Biochemist: The target is the bacillithiol system redox-active protein YtxJ from Bacteroidota: MNWKHLTTLDELEQAREQSFNHPVLFFKHSTTCSISRTALDRLERNWATGQVPDLEAFFIDLKRFRDVSNAVAEQMGVAHESPQAIVIQQGKVVYHASHFSIDWSDLLRAARTGVKN

The starting nanobody, numbered sequentially, is: QVQLQESGGGLVQAGGSLRLSCAASGRTSGLYIVGWFRQAPGKEREFVATVNWRGGSTVYADFVKGRFTLSRDNAKNMVYLQMNSLKPEDTAVYYCGALLLVDPDDPDDLDVYWGQGTQVTVSS

A model of the two together, with the target as the first chain:
């Protein structure tokens, strides 16, 4: 799995602009949170075994890059949680989930269609 | 540390109903999210429904919306799953799971606890 790490607000804006070309995933990870590690491992396993046409995946280490994590919440209108997965298409959130509710099948469906509002 | 105890599983015919209960005990003041999960033979454990303990908001997996209802009793530290219109594919071990705050000053630092599971079998 090829995570692209977001460490600056400029990188976040560039990633958001890419959502007009293909679906974009933001994953917020807390390095001190065991459930965040478990959710990340589950996503990585499913990515390796599933077909993901052109979903671009961005990783946010929220303990190191709090400003980027806060900007995601502000710009996407999704209250901050960790772990949290957010998928956007054409600048709009098409999926978000946190903790236990992060589900690969739901995420993939939203990324493929871009229309389950 | 918190302990979770499930009950209410059993054998039921397709179209029937069951009500699962989860009792939380121990250090329950840190409860953040509590919910239900299931694991069928040969499959990974999957999310069913959760409630945010403070605000009471619920989240359901797409496959169970409309058939299952999650409710809670904060005074008794109980969470319930009312399961209606049951199908054979709902057959699984159902687990209660909880997230607890490890540090009240760091809401991004959570631990997970699991119950022992209760078997639900739906016959055709």
């Amino acid at each position: 799995m090829n995570w692209k790490h977001l460490t600056t607000l400029d990188e976040l804006e560039q990633a958001r602009e890419q959502s007009f070309n293909h679906p974009v995933l933001f994953f917020k990870h807390s390095t001190t949170c065991s459930i965040s590690r478990t959710a990340l491992d589950r996503l990585e396993r499913n990515w390796a075994t599933g077909q993901v046409p052109d979903l671009e995946a961005f990783f946010i280490d929220l303990k190191r890059f709090r400003d980027v994590s806060n900007a995601v919440a502000e710009q996407m209108g999704v209250a901050h949680e960790s772990p949290q997965a957010i998928v956007i298409q054409q600048g709009k959130v098409v999926y978000h989930a946190s903790h236990f509710s992060i589900d690969w099948s739901d995420l993939l469906r939203a990324a493929r269609t871009g229309v389950k509002n | 540390q918190v302990q979770l105890q499930e009950s209410g599983g059993g054998l039921v015919q397709a179209g029937g109903s069951l009500r699962l209960s989860c009792a939380a005990s121990g250090r329950t003041s840190g409860l953040y999210i509590v919910g239900w999960f299931r694991q069928a033979p040969g499959k990974e454990r999957e999310f069913v429904a959760t409630v945010n303990w403070r605000g009471g908001s619920t989240v359901y997996a797409d496959f169970v919306k409309g058939r299952f209802t999650l409710s809670r009793d904060n005074a008794k530290n109980m969470v319930y799953l009312q399961m209606n219109s049951l199908k054979p594919e709902d057959t699984a071990v159902y687990y209660c799971g909880a997230l607890l705050l490890v540090d009240p000053d760091d809401p991004d630092d959570l631990d997970v606890y699991w119950g022992q599971g209760t078997q639900v079998t739906v016959s055709s």

Structural biologist: All structures and effects of substitutions here are computed predictions, not measurements.

Biochemist: What does Tyr32Phe in the binder's CDR1 do in the first round?

Structural biologist: Predicted affinity is about the same. Either ring rests against target His99, so the hydroxyl seems dispensable. The starting sequence remains the template, the best design so far.

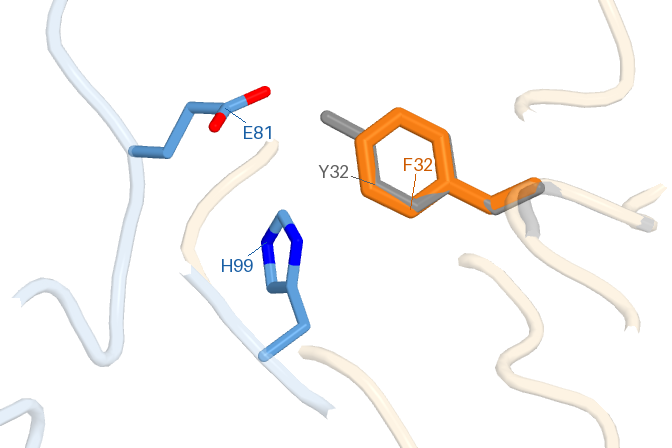
Binder Tyr32Phe, with the old side chain gray, the new one orange, and target Glu81 and His99 blue. Only one of the repeated predictions is pictured each time, with dashes for its possible hydrogen bonds; the text counts only contacts that most of the models share.

Biochemist: What about Asp108Gly in CDR3?

Structural biologist: Predicted affinity decreases sharply. On the target, the aspartate forms a salt bridge with Arg66, hydrogen-bonds to His80 and Ser82, lies against Leu62 and makes a backbone hydrogen bond to Ser30. With glycine, the binder cannot be placed reliably, suggesting that Asp108 is an anchor. It stays.

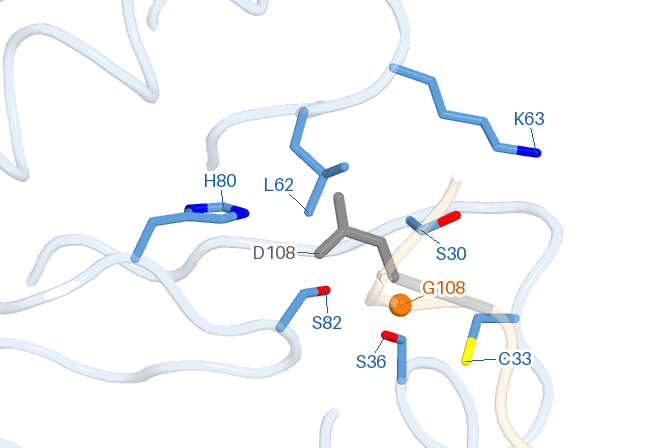
Binder Asp108Gly with target Ser30, Leu62, His80 and Ser82.

Biochemist: And Leu110Lys, in the same loop?

Structural biologist: Predicted affinity increases, and this becomes the template. Leucine only grazes the target. Lysine lies against target Cys33 and hydrogen-bonds to Ser82, including its backbone, while its own backbone pairs with those of target Thr32 and Ser34. A slender side chain ending in a hydrogen-bond donor probably suits this polar spot. Binder Tyr32 also trades target His99 for a hydrogen bond to Glu81, and binder Val112 gains a backbone hydrogen bond to target Ser34.

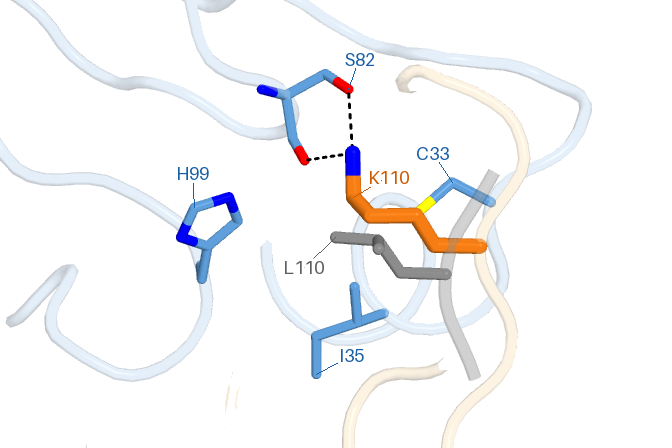
Binder Leu110Lys with target Cys33, Ile35, Ser82 and His99.

Biochemist: How does Ile33Thr in CDR1 fare?

Structural biologist: It decreases predicted affinity and is dropped. Isoleucine touches target His99 and Phe100, whereas the smaller, more polar threonine reaches only Phe100. Backbone hydrogen bonds from binder Lys110 to target Thr32 and binder Val112 to target Ser34 also disappear.

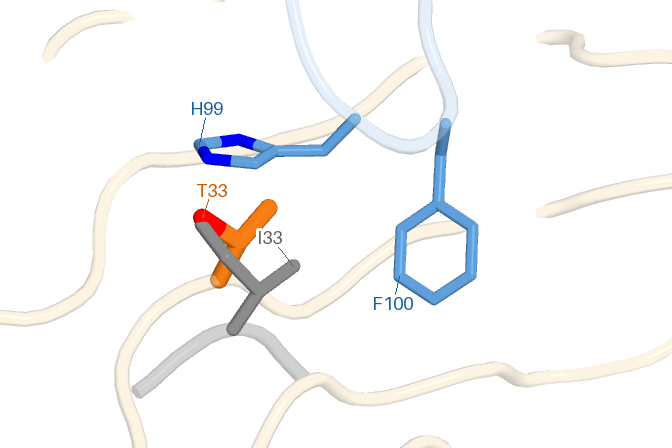
Binder Ile33Thr with target His99 and Phe100.

Biochemist: And Ile33Ser?

Structural biologist: Predicted affinity decreases here too, so isoleucine stays. Serine makes no lasting contact with the target. Binder Tyr32 and Lys110 pick up target His99, but Lys110 loses target Thr32 and Cys33, and binder Asp108 loses its hydrogen bond to target Ser82. Removing hydrophobic bulk here appears to unsettle CDR3 as well.

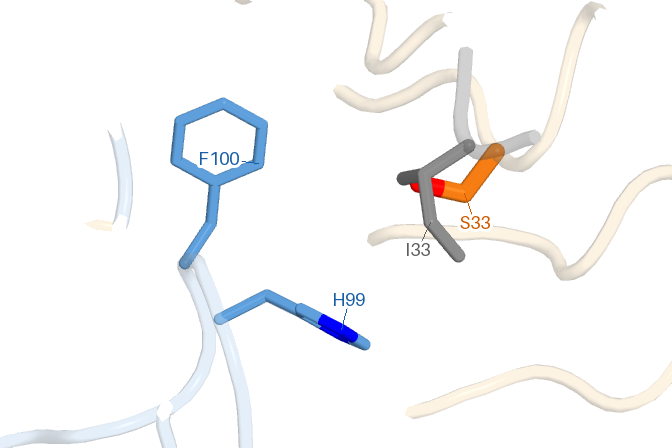
Binder Ile33Ser with target His99 and Phe100.

Biochemist: What happens with Lys110His?

Structural biologist: There is a large decrease in predicted affinity. Histidine sits against target Cys33 and Ile35 but makes none of lysine's hydrogen bonds. Among other shifts, binder Asp108 loses its backbone bond to target Ser30, and binder Tyr32 returns from target Glu81 to His99. Packing apparently cannot replace the polar network, and lysine is kept.

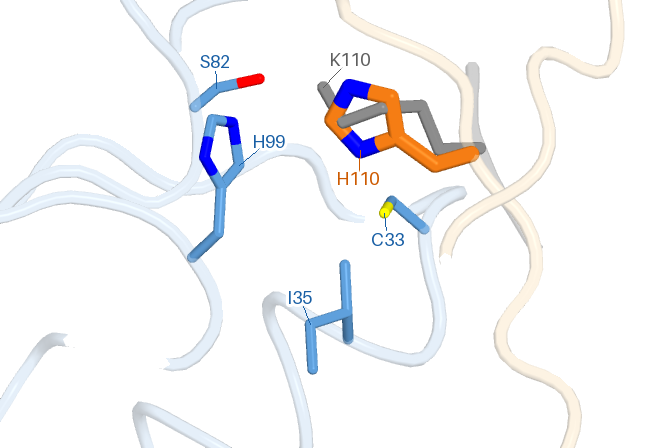
Binder Lys110His with target Cys33, Ile35, Ser82 and His99.

Biochemist: What about Asp109Ser, next door?

Structural biologist: This substitution increases predicted affinity and joins Leu110Lys in the template. Aspartate merely leans on target Thr32, while serine hydrogen-bonds to it, and binder Val112 gains contact with target Ile35. A small, neutral hydroxyl may let this acidic loop settle more snugly.

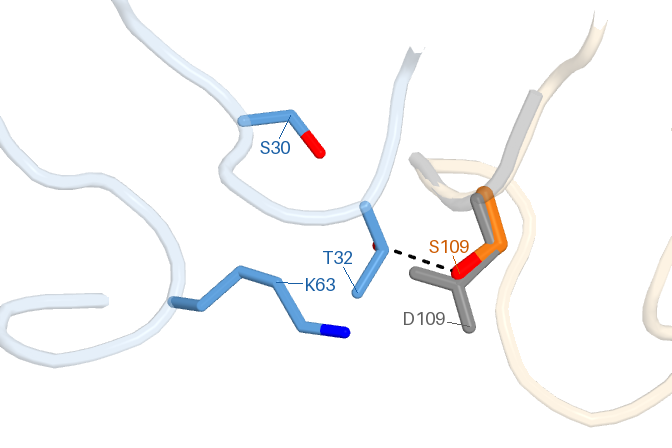
Binder Asp109Ser with target Ser30, Thr32 and Lys63.

Biochemist: How does that template respond to Asp108Thr?

Structural biologist: Its predicted affinity decreases steeply, so aspartate remains. No dependable binding arrangement emerges. Threonine is branched and uncharged, and presumably cannot reproduce the carboxylate's interactions with target Arg66, His80 and Ser82.

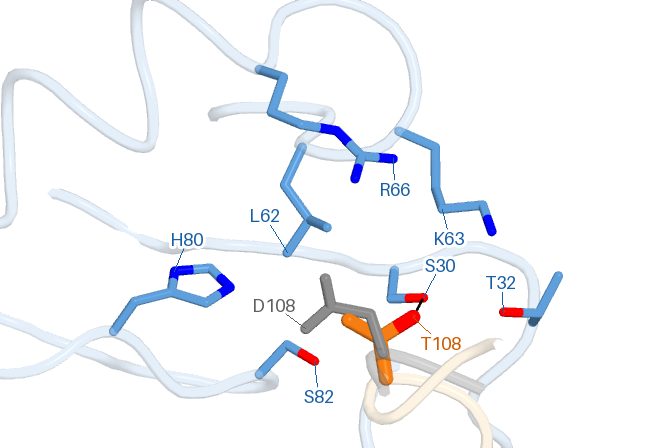
Binder Asp108Thr with target Arg66, His80 and Ser82.

Biochemist: What does Tyr32Phe do in this background?

Structural biologist: It leaves predicted affinity essentially unchanged, and the template keeps tyrosine. Phenylalanine gives up the hydrogen bond to target Glu81 and rests on His99 instead, which looks like an even trade.

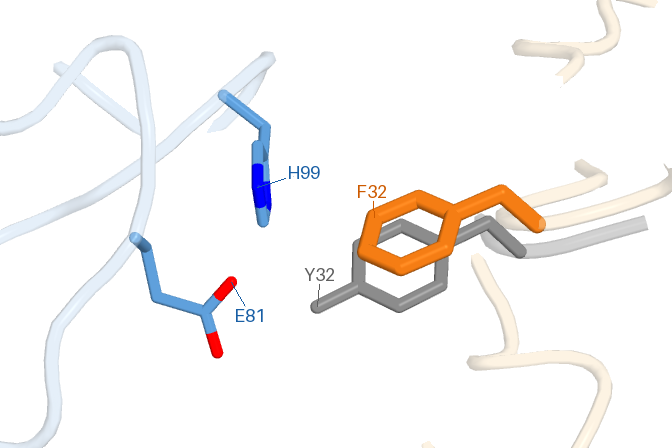
Binder Tyr32Phe with target Glu81 and His99.

Biochemist: And Asp108Asn?

Structural biologist: Predicted affinity decreases greatly, and the substitution is discarded. Asparagine has nearly the same shape and preserves the hydrogen bonds to target Ser30, His80 and Ser82. It loses the Arg66 salt bridge and the packing against His80, while binder Val112 slips off target Ile35. So large a cost for so similar a residue suggests that the negative charge matters.

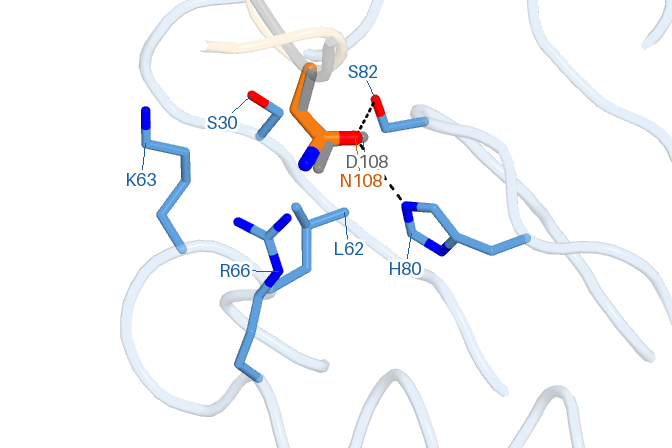
Binder Asp108Asn with target Ser30, Arg66, His80 and Ser82.

Biochemist: What comes of Leu99Tyr, earlier in CDR3?

Structural biologist: A steep decrease in predicted affinity follows, so leucine stays. It nestles against target Ile35, His99 and Phe100. Tyrosine may be too bulky or polar for that space, though its complex is too uncertain to show which.

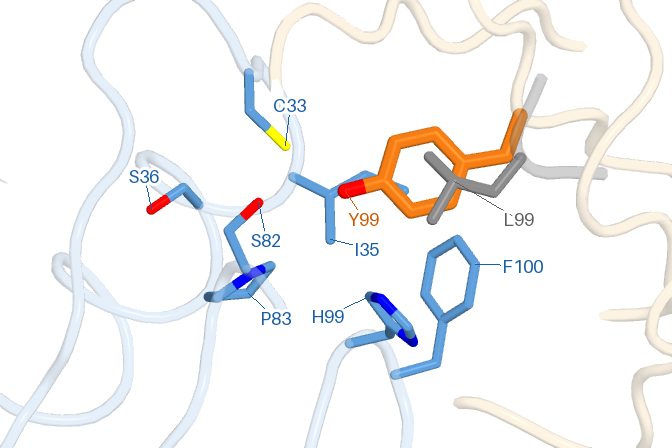
Binder Leu99Tyr with target Ile35, His99 and Phe100.

Biochemist: What about Lys110His, now that the binder carries Ser109?

Structural biologist: Again predicted affinity decreases sharply, and lysine is retained. Histidine keeps the backbone bonds to target Thr32 and Ser34 this time, along with the Cys33 contact. Binder Asp106 replaces Ser109 in hydrogen-bonding to target Thr32. Both histidine rounds lose this position's bonds to target Ser82, which points to those as lysine's key contribution.

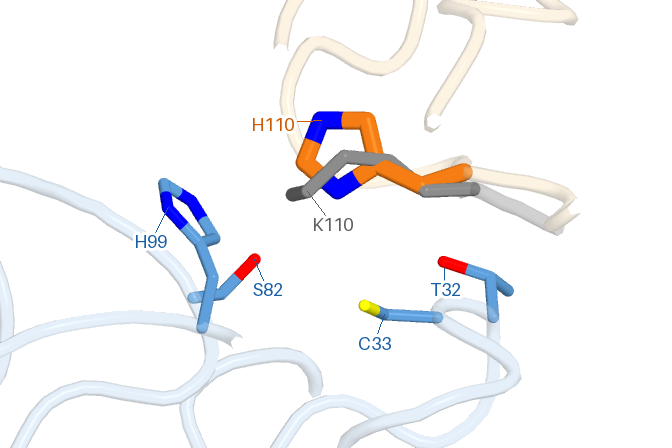
Binder Lys110His with target Thr32, Cys33, Ser82 and His99.

Biochemist: How does Ile33Val compare?

Structural biologist: Predicted affinity decreases, leaving the template as it is. Valine touches target Phe100 but misses His99, and a salt bridge gained between binder Asp62 and target Arg109 does not compensate. Since valine is also hydrophobic, reach seems to be what it, threonine and serine all lack.

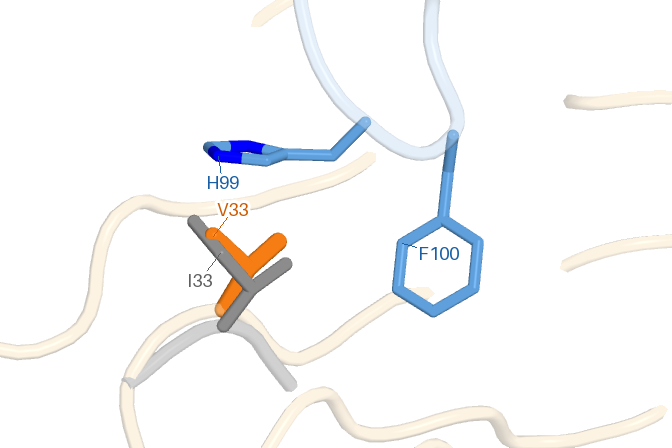
Binder Ile33Val with target His99 and Phe100.

Biochemist: And Asp108Ser?

Structural biologist: It brings a large decrease in predicted affinity and is not kept. The binder's placement becomes uncertain. A short hydroxyl side chain probably cannot stand in for the charge facing target Arg66.

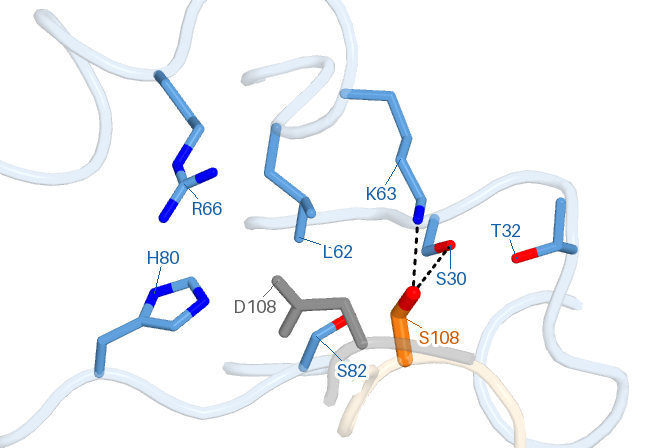
Binder Asp108Ser with target Arg66, His80 and Ser82.

Biochemist: What does Asp111Glu in CDR3 do?

Structural biologist: It decreases predicted affinity, so aspartate stays. Both residues only brush target Ser34, and the contacts do not explain the difference.

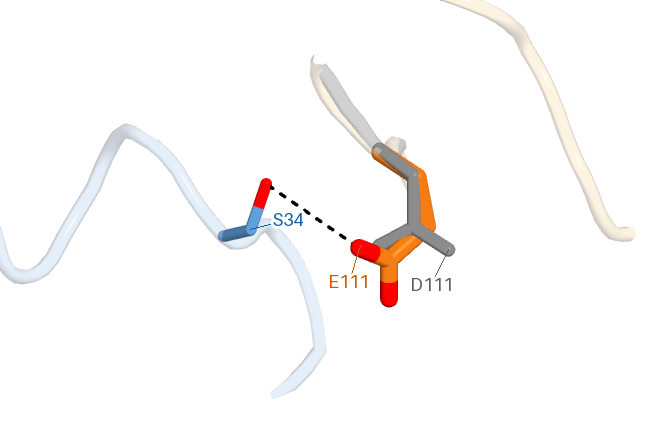
Binder Asp111Glu with target Ser34.

Biochemist: What about Asp106Tyr in that loop?

Structural biologist: Predicted affinity decreases heavily, and the template stands. The substitution removes a salt bridge with target Lys63, and no trustworthy complex is predicted. The lost charge, the added bulk or both could be responsible.

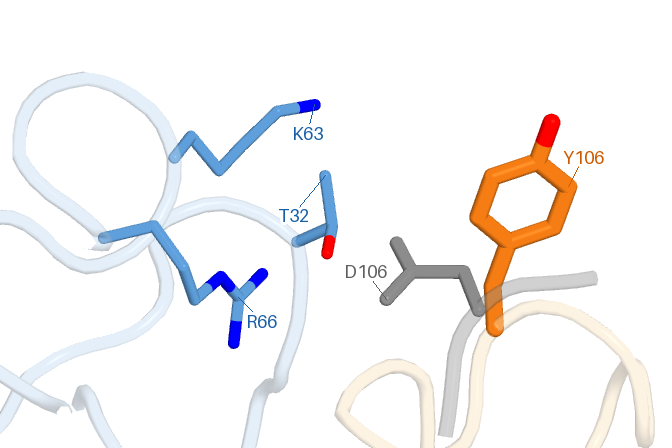
Binder Asp106Tyr with target Thr32, Lys63 and Arg66.

Biochemist: And Asp108Trp?

Structural biologist: The decrease in predicted affinity is large, so aspartate is kept. The binder finds no well-defined position. Tryptophan may crowd the site, and like every other replacement tried here it lacks the charge to pair with target Arg66.

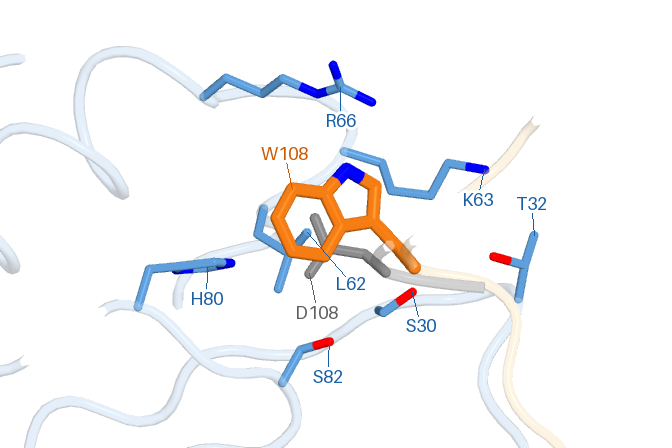
Binder Asp108Trp with target Leu62, Arg66, His80 and Ser82.

Biochemist: Which design is best overall?

Structural biologist: The one carrying Leu110Lys and Asp109Ser. Its predicted affinity is far higher than the starting nanobody's, although confidence in the modelled interface is only moderate.

Its sequence is: QVQLQESGGGLVQAGGSLRLSCAASGRTSGLYIVGWFRQAPGKEREFVATVNWRGGSTVYADFVKGRFTLSRDNAKNMVYLQMNSLKPEDTAVYYCGALLLVDPDDPDSKDVYWGQGTQVTVSS

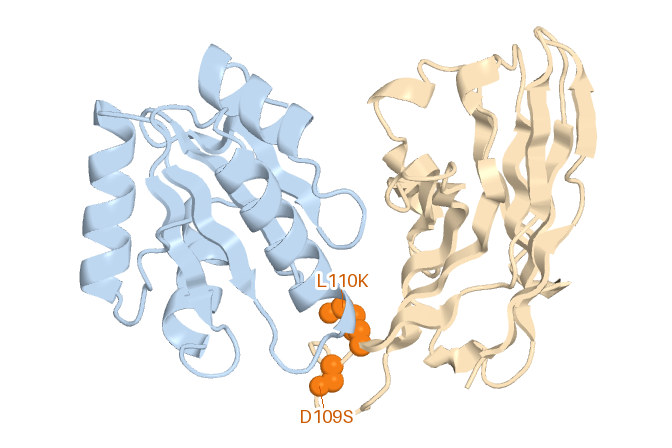
The whole final complex, with the target pale blue, the binder pale orange, and the Leu110Lys and Asp109Ser side chains as orange spheres.

Biochemist: So what does this target want from a binder?

Structural biologist: The predictions favor a polar CDR3 network beside a hydrophobic patch. The network calls for aspartate at binder position 108, facing target Arg66, His80 and Ser82, and another at 106, facing target Lys63. Serine at binder position 109 supplies a hydrogen bond to target Thr32, and lysine at 110 reaches target Ser82.

In the patch, binder Ile33 and Leu99 cover target His99 and Phe100 with aliphatic side chains. Binder Phe37, Phe47, Val112 and Trp114 also surround target Phe100, though no round tests them. Binder position 32 accepts either tyrosine or phenylalanine.

In the binder, the predictions argue against removing the charge at 108, shortening 33, lengthening 111 to glutamate, or placing tyrosine at 99 or 106 or histidine at 110.